# Side-chain swaps in a minibinder against a DUF2653 protein

A methionine at the very start of the chain marked the binding site on the target, a DUF2653 domain-containing protein from Bacillaceae. It began a strand that paired with the third strand of an 83-residue minibinder, whose second helix lay against nearby hydrophobic side chains.

Target sequence: MKIFFDEQDVANAICVYVADLEGIRPESVQIEFQFNEDDGVSCDVSANHRNLVYFEQQISDAIGFYLDEIHRFSSYSMEIIIGFDEDEGITSEIAFTYS

Starting binder sequence: NPNKIIVVALENVRVTLDLDEEGEEVVHFNVSPEGITEEELEETMRLVLEAIKELYGGKGKEAQIREDLRLLRAFLQRYVKKQ

Predicted starting complex, target first:
């Protein structure tokens, strides 16, 4: 089975992940997505008066963190694919494989 | 997408099922910012299971389907309104 994340879902994952790292509330995290055909998907992150850029690896890490808290009882692996759709914006598909 | 089927349409949650090119189930969900109730969670899980059984069941995938639904339930638990 795969789970599909739309842009709001991806944004929620990043906000939760950054909030955990910074010790703040997810509502205090601001993000802005960007897409570049050469560099792919990125996200400008503003938290704790700092600005930084998440690239696809950091976005994938955020999605993995967001999902990992809920799967402690099952052995699995995730394949996380970040994409861009002109109508839906930034997207992700997460494929689960159980051992 | 003609393969995209709405299987849950509750006050605070909507779930659609889709098939990718390999015929694997792809789950899309939309949850209200306020979250969902426990009753909505239970009803969502029931409806998703029934829809998957009707659309894709009988292929010897029942154990895999149940494990997938356990993961979906655990994920949707994040959106249950806290007391």
């Amino acid at each position: 089975m795969k789970i599909f994340f739309d842009e709001q879902d991806v944004a929620n994952a990043i906000c939760v992940y950054v909030a955990d790292l910074e010790g703040i509330r997810p509502e205090s995290v601001q993000i802005e997505f960007q897409f570049n055909e050469d560099d792919g998907v990125s996200c400008d992150v503003s938290a704790n008066h700092r600005n930084l850029v998440y690239f696809e690896q950091q976005i994938s890490d955020a999605i993995g963190f967001y999902l990992d808290e809920i799967h402690r009882f099952s052995s699995y692996s995730m394949e996380i694919i970040i994409g861009f759709d002109e109508d839906e914006g930034i997207t992700s598909e997460i494929a689960f494989t159980y051992s | 997408n003609p393969n995209k089927i709405i299987v849950v349409a509750l006050e605070n949650v909507r779930v659609t099922l889709d098939l990718d090119e390999e015929g694997e189930e792809v789950v899309h969900f939309n949850v209200s910012p306020e979250g969902i109730t426990e009753e909505e969670l239970e009803e969502t899980m029931r409806l998703v299971l029934e829809a998957i059984k009707e659309l894709y069941g009988g292929k010897g995938k029942e154990a895999q389907i149940r494990e997938d639904l356990r993961l979906l339930r655990a994920f949707l638990q994040r959106y249950v309104k806290k007391q």

All structures and binding effects here were computed, not measured, and may be mistaken.

## Round 1: Asp68Leu

Asp68Leu, in the binder's second helix, was predicted to destabilize the complex severely. The aspartate had touched target Met1 and Tyr98, hydrogen-bonding to the latter through both side chain and backbone. Leucine cannot make that side-chain bond, a plausible cause, although the variant could not be placed reliably on the target.

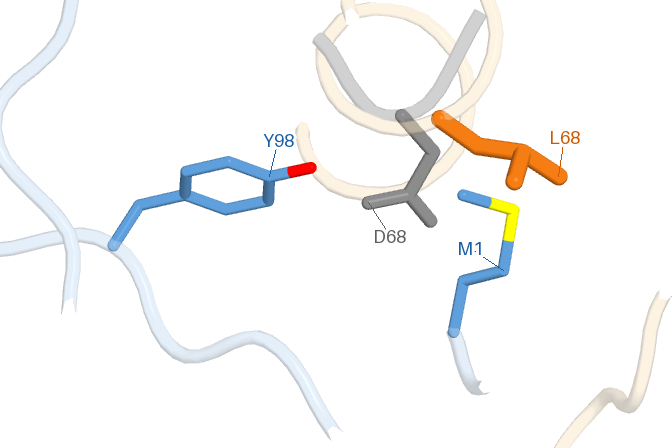
Asp68Leu laid onto the earlier pose, with the old side chain gray, the new one orange, and target Met1 and Tyr98 blue. The close-ups each come from a single predicted structure, whose polar contacts are dashed; the text follows the consensus of the predictions, so the two can differ.

## Round 2: Leu71Met

Leu71Met, a turn further along, was predicted to be tolerated without benefit, so leucine stayed. Both side chains reached target Phe96, but methionine exchanged target Tyr98 for Tyr76, apparently an even trade of aromatic partners.

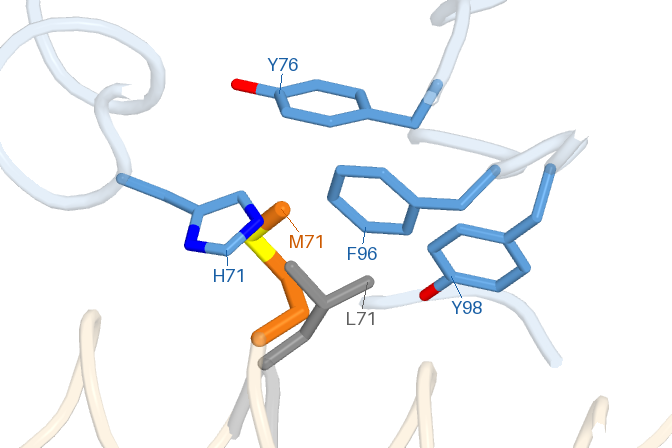
Leu71Met among target His71, Tyr76, Phe96 and Tyr98.

## Round 3: Asp18Arg

The calculation strongly favored Asp18Arg, on the binder's second strand, and the swap was carried forward. Aspartate had lacked a steady partner, whereas the longer, positive arginine formed a salt bridge with target Glu93. Binder His28 also gained hydrogen bonds to target Asp6 and Asp9, while binder Phe29 eased away from target Ile3. The new charge pair was the most direct explanation.

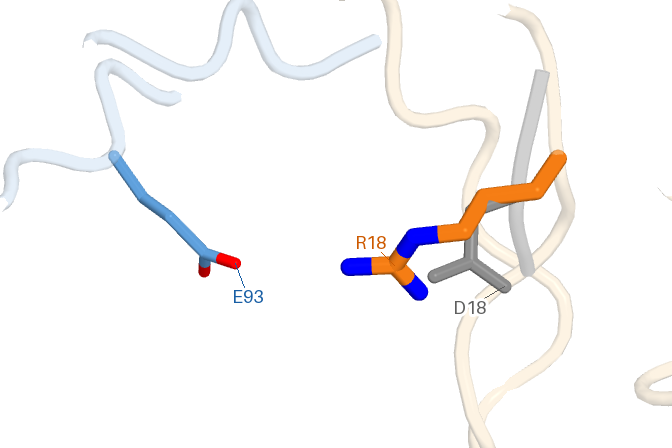
Asp18Arg beside target Glu93.

## Round 4: Gln83His

The predicted effect of Gln83His was neutral, and it was not kept. Neither side chain engaged the target steadily from the binder's C-terminal loop.

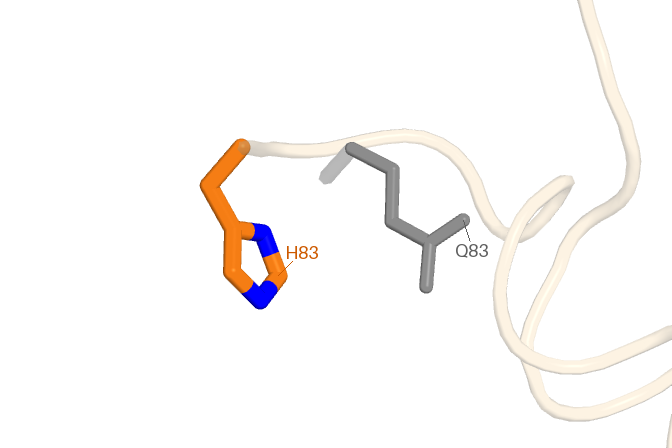
Gln83His, with the old binder laid onto the new pose and no target residue near enough to draw.

## Round 5: Val27Met/Asn30His/Leu71Met

Val27Met/Asn30His/Leu71Met was strongly disfavored relative to the best design so far. On the binder's third strand, Met27 preserved the backbone bonds to target Lys2 and Phe4, and His30 added a hydrogen bond to target Asp6. Binder Met71 kept leucine's partners, but neighboring Leu72 lost target Met1.

Since Leu71Met had been tolerated earlier, suspicion fell on the strand swaps. Methionine is longer than valine and may have crowded the region around target Met1, but that swap was never isolated.

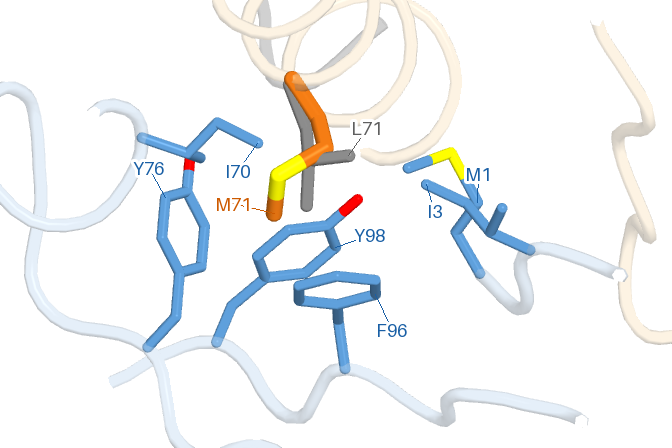
Leu71Met with target Met1, Ile3, Ile70, Tyr76, Phe96 and Tyr98.

## Round 6: Asp20Ser/Glu24Asp/Glu67Val

Asp20Ser/Glu24Asp/Glu67Val was predicted to be very damaging. Ser20 gave up the second strand's salt bridge to target Lys2. On the third strand, the shorter Asp24 made its own bridge to that lysine but lost glutamate's packing and hydrogen bond with target Met1. In the helix, Val67 still touched target Tyr98, while binder Asp68 lost its side-chain bond to it. Any of these losses could have contributed.

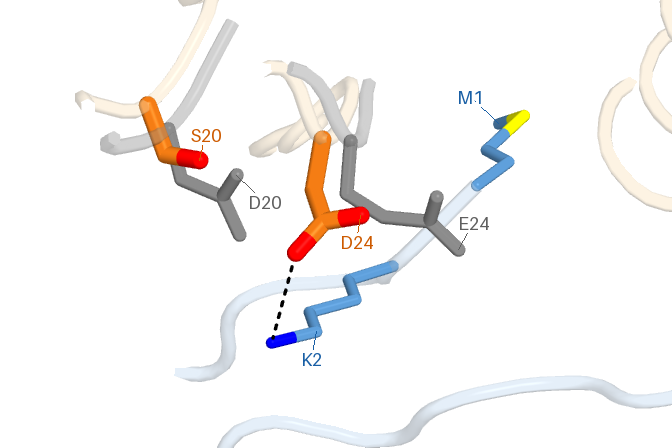
Glu24Asp and Asp20Ser near target Met1 and Lys2.

## Round 7: Leu71Tyr

For Leu71Tyr, the predicted effect was negative. Tyrosine retained all of leucine's partners and added target Ile3 and His71, but binder Phe75 lost its own contact with Ile3. The ring may have competed with its neighbor for space, so wider contact did not mean a better fit.

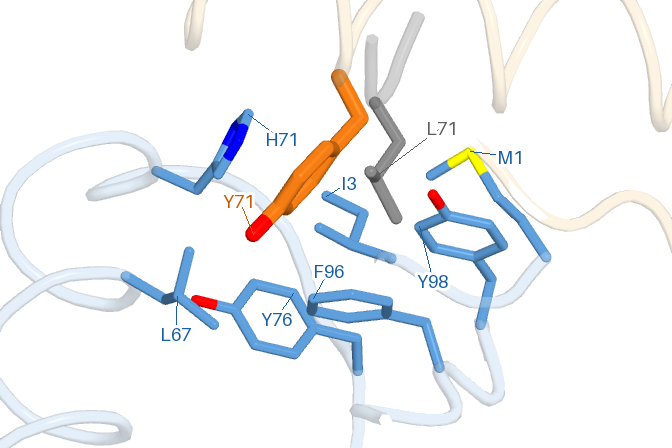
Leu71Tyr among target Met1, Ile3, Leu67, His71, Tyr76, Phe96 and Tyr98.

## Round 8: Glu62Asp

The calculation was indifferent to Glu62Asp, and glutamate remained. Neither acid made lasting contact with the target from this part of the second helix. Binder Gln64 came to rest against target Tyr98, without evident benefit.

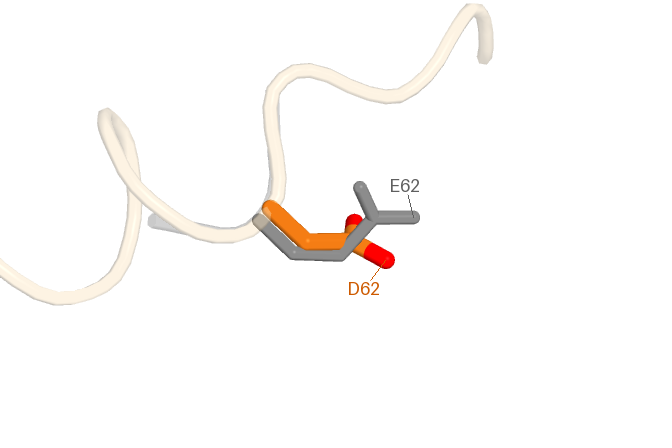
Glu62Asp, with no target residue close enough to show.

## Round 9: His28Asn/Phe29Val/Arg70Tyr

Together, His28Asn/Phe29Val/Arg70Tyr was predicted to destabilize the complex greatly. On the pairing strand, Asn28 bonded to the backbone of target Phe4 but forfeited histidine's bonds to target Asp6 and Asp9. Val29, like the phenylalanine before it, only grazed the target. In the helix, Tyr70 traded a hydrogen bond with target Tyr76 for packing against Arg72, and binder Leu72 lost target Met1. The missing polar links probably mattered, though no single swap could be blamed.

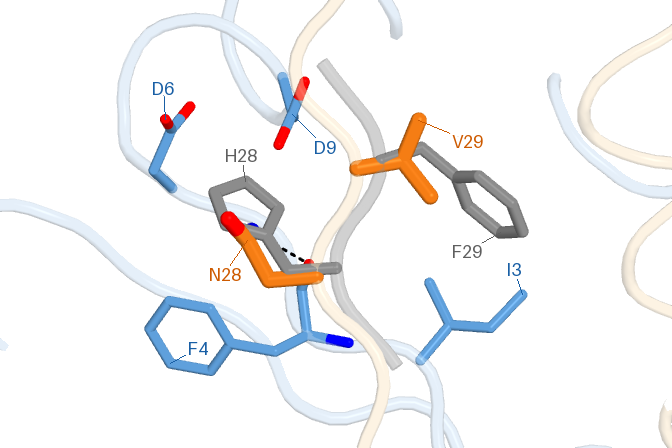
His28Asn and Phe29Val beside target Ile3, Phe4, Asp6 and Asp9.

## Round 10: Glu67Val

On its own, Glu67Val had a strongly negative predicted effect. The contacts did not explain it: valine still met target Tyr98 and added packing and a backbone hydrogen bond with Tyr76. Its poor helix propensity, or the lost charge, may have been responsible. This swap could also account for much of round 6.

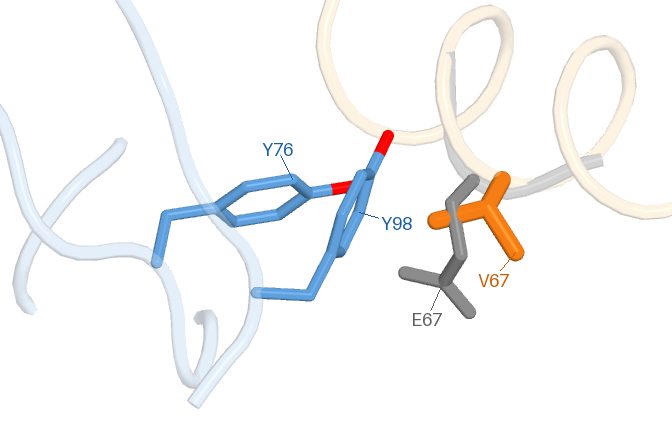
Glu67Val with target Tyr76 and Tyr98.

## Round 11: Val26Gln/Leu72Lys/Phe75Trp

The calculation heavily disfavored Val26Gln/Leu72Lys/Phe75Trp, and no dependable binding arrangement emerged. Binder Val26 had lain against target Lys2, Leu72 against target Met1, and Phe75 against target Ile3, Phe5, Leu67 and Ile70. A charge and a larger ring plausibly disrupted the helix's hydrophobic face, but the three effects could not be separated.

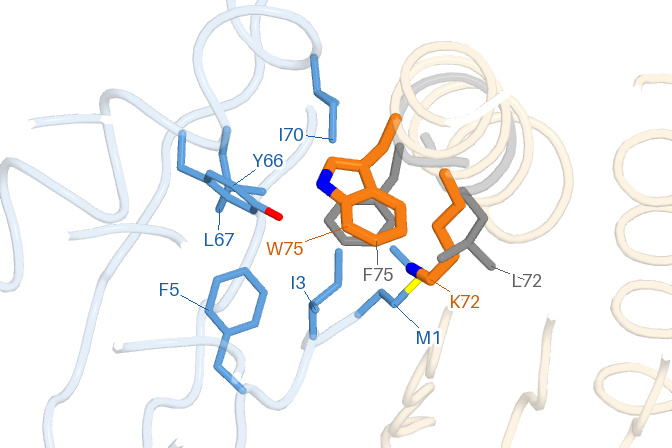
Phe75Trp and Leu72Lys laid onto the earlier pose, with target Met1, Ile3, Phe5, Tyr66, Leu67 and Ile70.

## Round 12: Gln64Ser

Gln64Ser, in the second helix, was predicted to be tolerated, leaving the best design so far unchanged. Glutamine had no consistent partner and serine merely brushed target Tyr98, so little seemed to depend on this position.

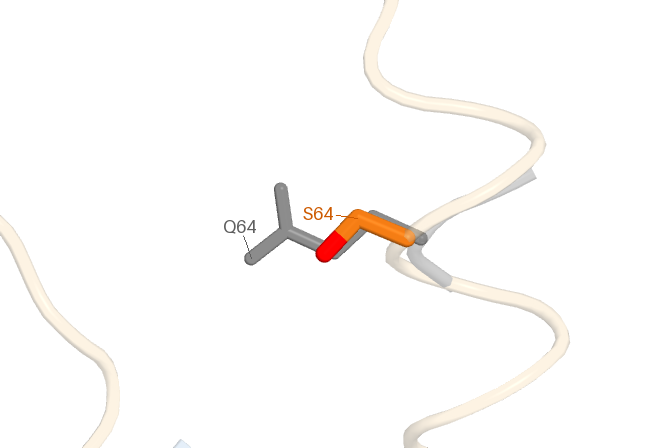
Gln64Ser, with no target residue within drawing distance.

## Round 13: His28Tyr

His28Tyr was predicted to be damaging. Tyrosine preserved the packing against target Phe4 and Asp6 and the hydrogen bond to Asp6, but not the bond to Asp9. Binder Phe75 also lost target Ile3. Histidine's compact ring, with two nitrogens, seemed suited to engaging both acids, which neither tyrosine nor the earlier asparagine managed.

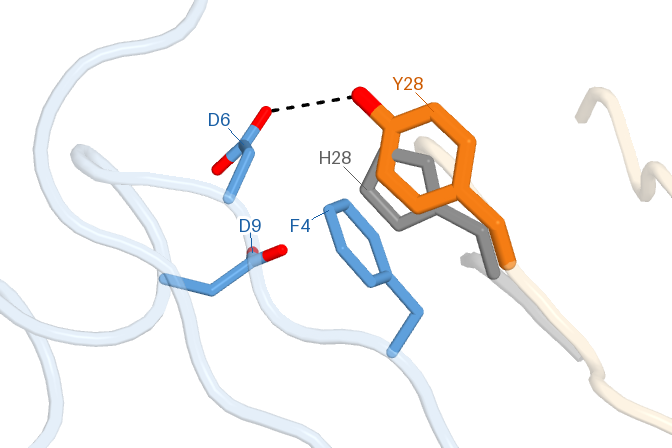
His28Tyr against target Phe4, Asp6 and Asp9.

## Round 14: Arg78Pro

Arg78Pro was predicted to stabilize the complex and became part of the best design so far. Arginine had leaned on target Tyr66 and bonded to its backbone, whereas proline sat against target Ile70 and His71. Binder Phe75 gained a backbone bond to that histidine while losing target Leu67, and binder Tyr79 also reached the histidine. Proline usually strains a helix, but this late in the chain a compact side chain may have allowed a closer fit.

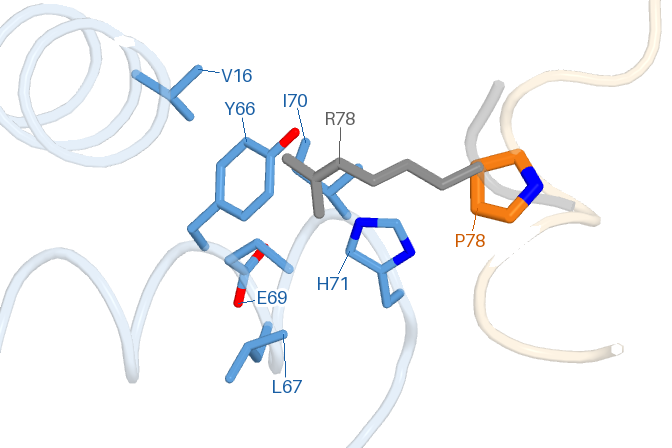
Arg78Pro with target Val16, Tyr66, Leu67, Glu69, Ile70 and His71.

## Round 15: Glu25Leu/Ala74Gln/Pro78Ala

The combination Glu25Leu/Ala74Gln/Pro78Ala was predicted to be advantageous, and all three swaps were kept. Leu25 maintained the strand's backbone pairing with target Lys2 and added hydrophobic contact with Met1. In the helix, Gln74 still touched target Phe73 and bonded to the backbone of His71 and Arg72, which alanine's methyl group could not do. Ala78 retained target Ile70 but not His71.

Elsewhere, binder Tyr79 gained a hydrogen bond to target His71, and binder Leu71 lost target Tyr98. Added packing, new bonds and a more relaxed helix could each have helped.

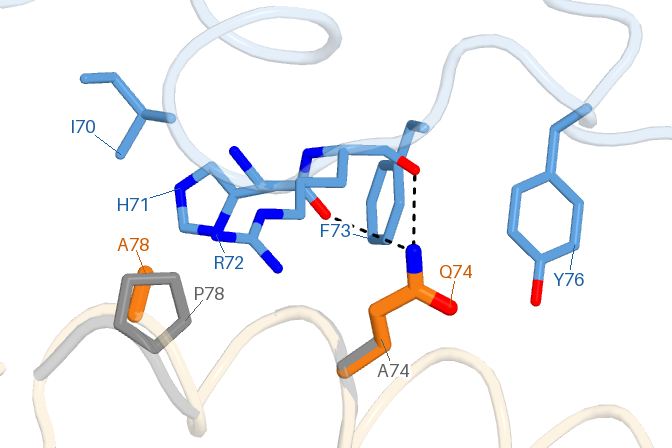
Ala74Gln and Pro78Ala near target Ile70, His71, Arg72, Phe73 and Tyr76.

## Round 16: Val26Glu/Gln74Phe/Phe75His

A large negative effect was predicted for Val26Glu/Gln74Phe/Phe75His. Binder Glu26 added contact with target Phe4, but Phe74 surrendered glutamine's hydrogen bonds and moved to target Ile70. His75 kept target Phe5 while exchanging Ile3, His71 and Phe73 for bonds to Asp9 and Tyr66. The whole binder shifted, gaining bonds to target Gln8 and Ser74 but losing the salt bridges to Glu93 and Lys2. The new polar contacts apparently did not compensate.

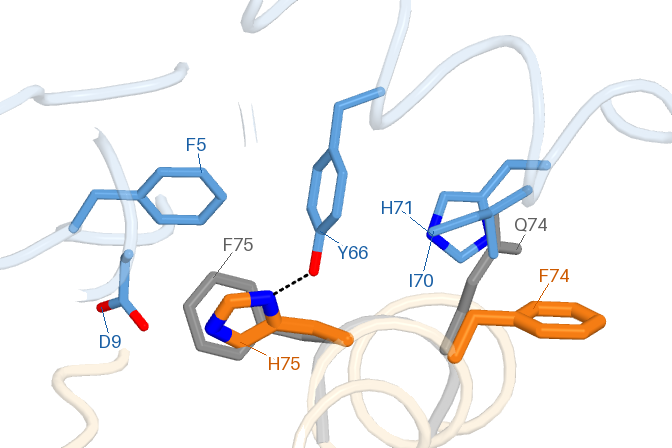
Phe75His and Gln74Phe, with the old binder laid onto the new pose, near target Phe5, Asp9, Tyr66, Ile70 and His71.

## Round 17: Leu71Trp

Leu71Trp was disfavored by the calculation. Tryptophan kept target Met1, Phe73 and Phe96 but lost Ile3 and Tyr76. Although binder Ala78 gained target His71, binder Asp68 lost its contacts with target Met1 and Tyr98. As with tyrosine, a bulky ring here seemed to unsettle a neighbor.

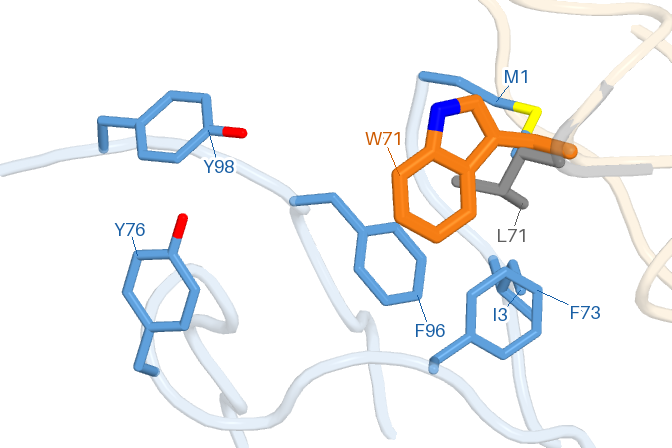
Leu71Trp among target Met1, Ile3, Phe73, Tyr76, Phe96 and Tyr98.

## What the predictions favor

The overall best design came from round 15. It carried Asp18Arg/Glu25Leu/Ala74Gln/Arg78Ala, had a confidently modelled interface, and was strongly favored over the start by the calculation.

Final binder sequence: NPNKIIVVALENVRVTLRLDEEGELVVHFNVSPEGITEEELEETMRLVLEAIKELYGGKGKEAQIREDLRLLRQFLQAYVKKQ

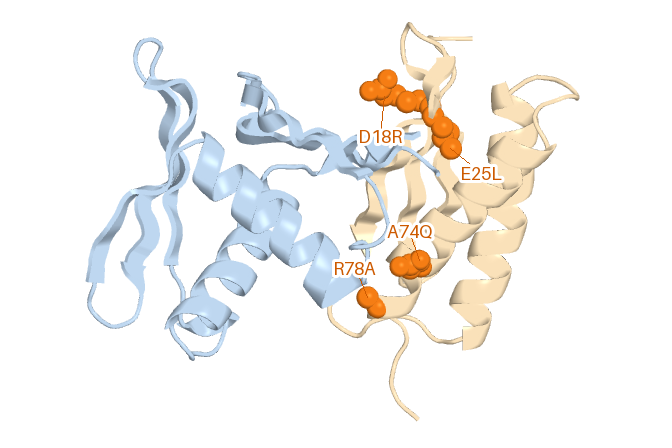
The final complex, with the target pale blue, the binder pale orange and side chains that differ from the start as orange spheres.

The predictions favored a binder strand paired through positions 25 and 27 with target Lys2 and Phe4, with hydrophobic side chains around target Met1. Polar partners flanked it: Arg18 for target Glu93, His28 for target Asp6 and Asp9, and, on less direct evidence, Asp20 for target Lys2.

On the binder's helix, they favored Glu67 and Asp68 beside target Tyr98, leucine or methionine at 71, and a compact residue at 78. Hydrophobic Leu72 and Phe75 and hydrogen-bonding Gln74 were supported only by combined swaps, while the changes at 62, 64 and 83 mattered little. The calculations argued against large aromatics at 71, tyrosine at 28, and hydrophobic replacements for the acids at 67 and 68.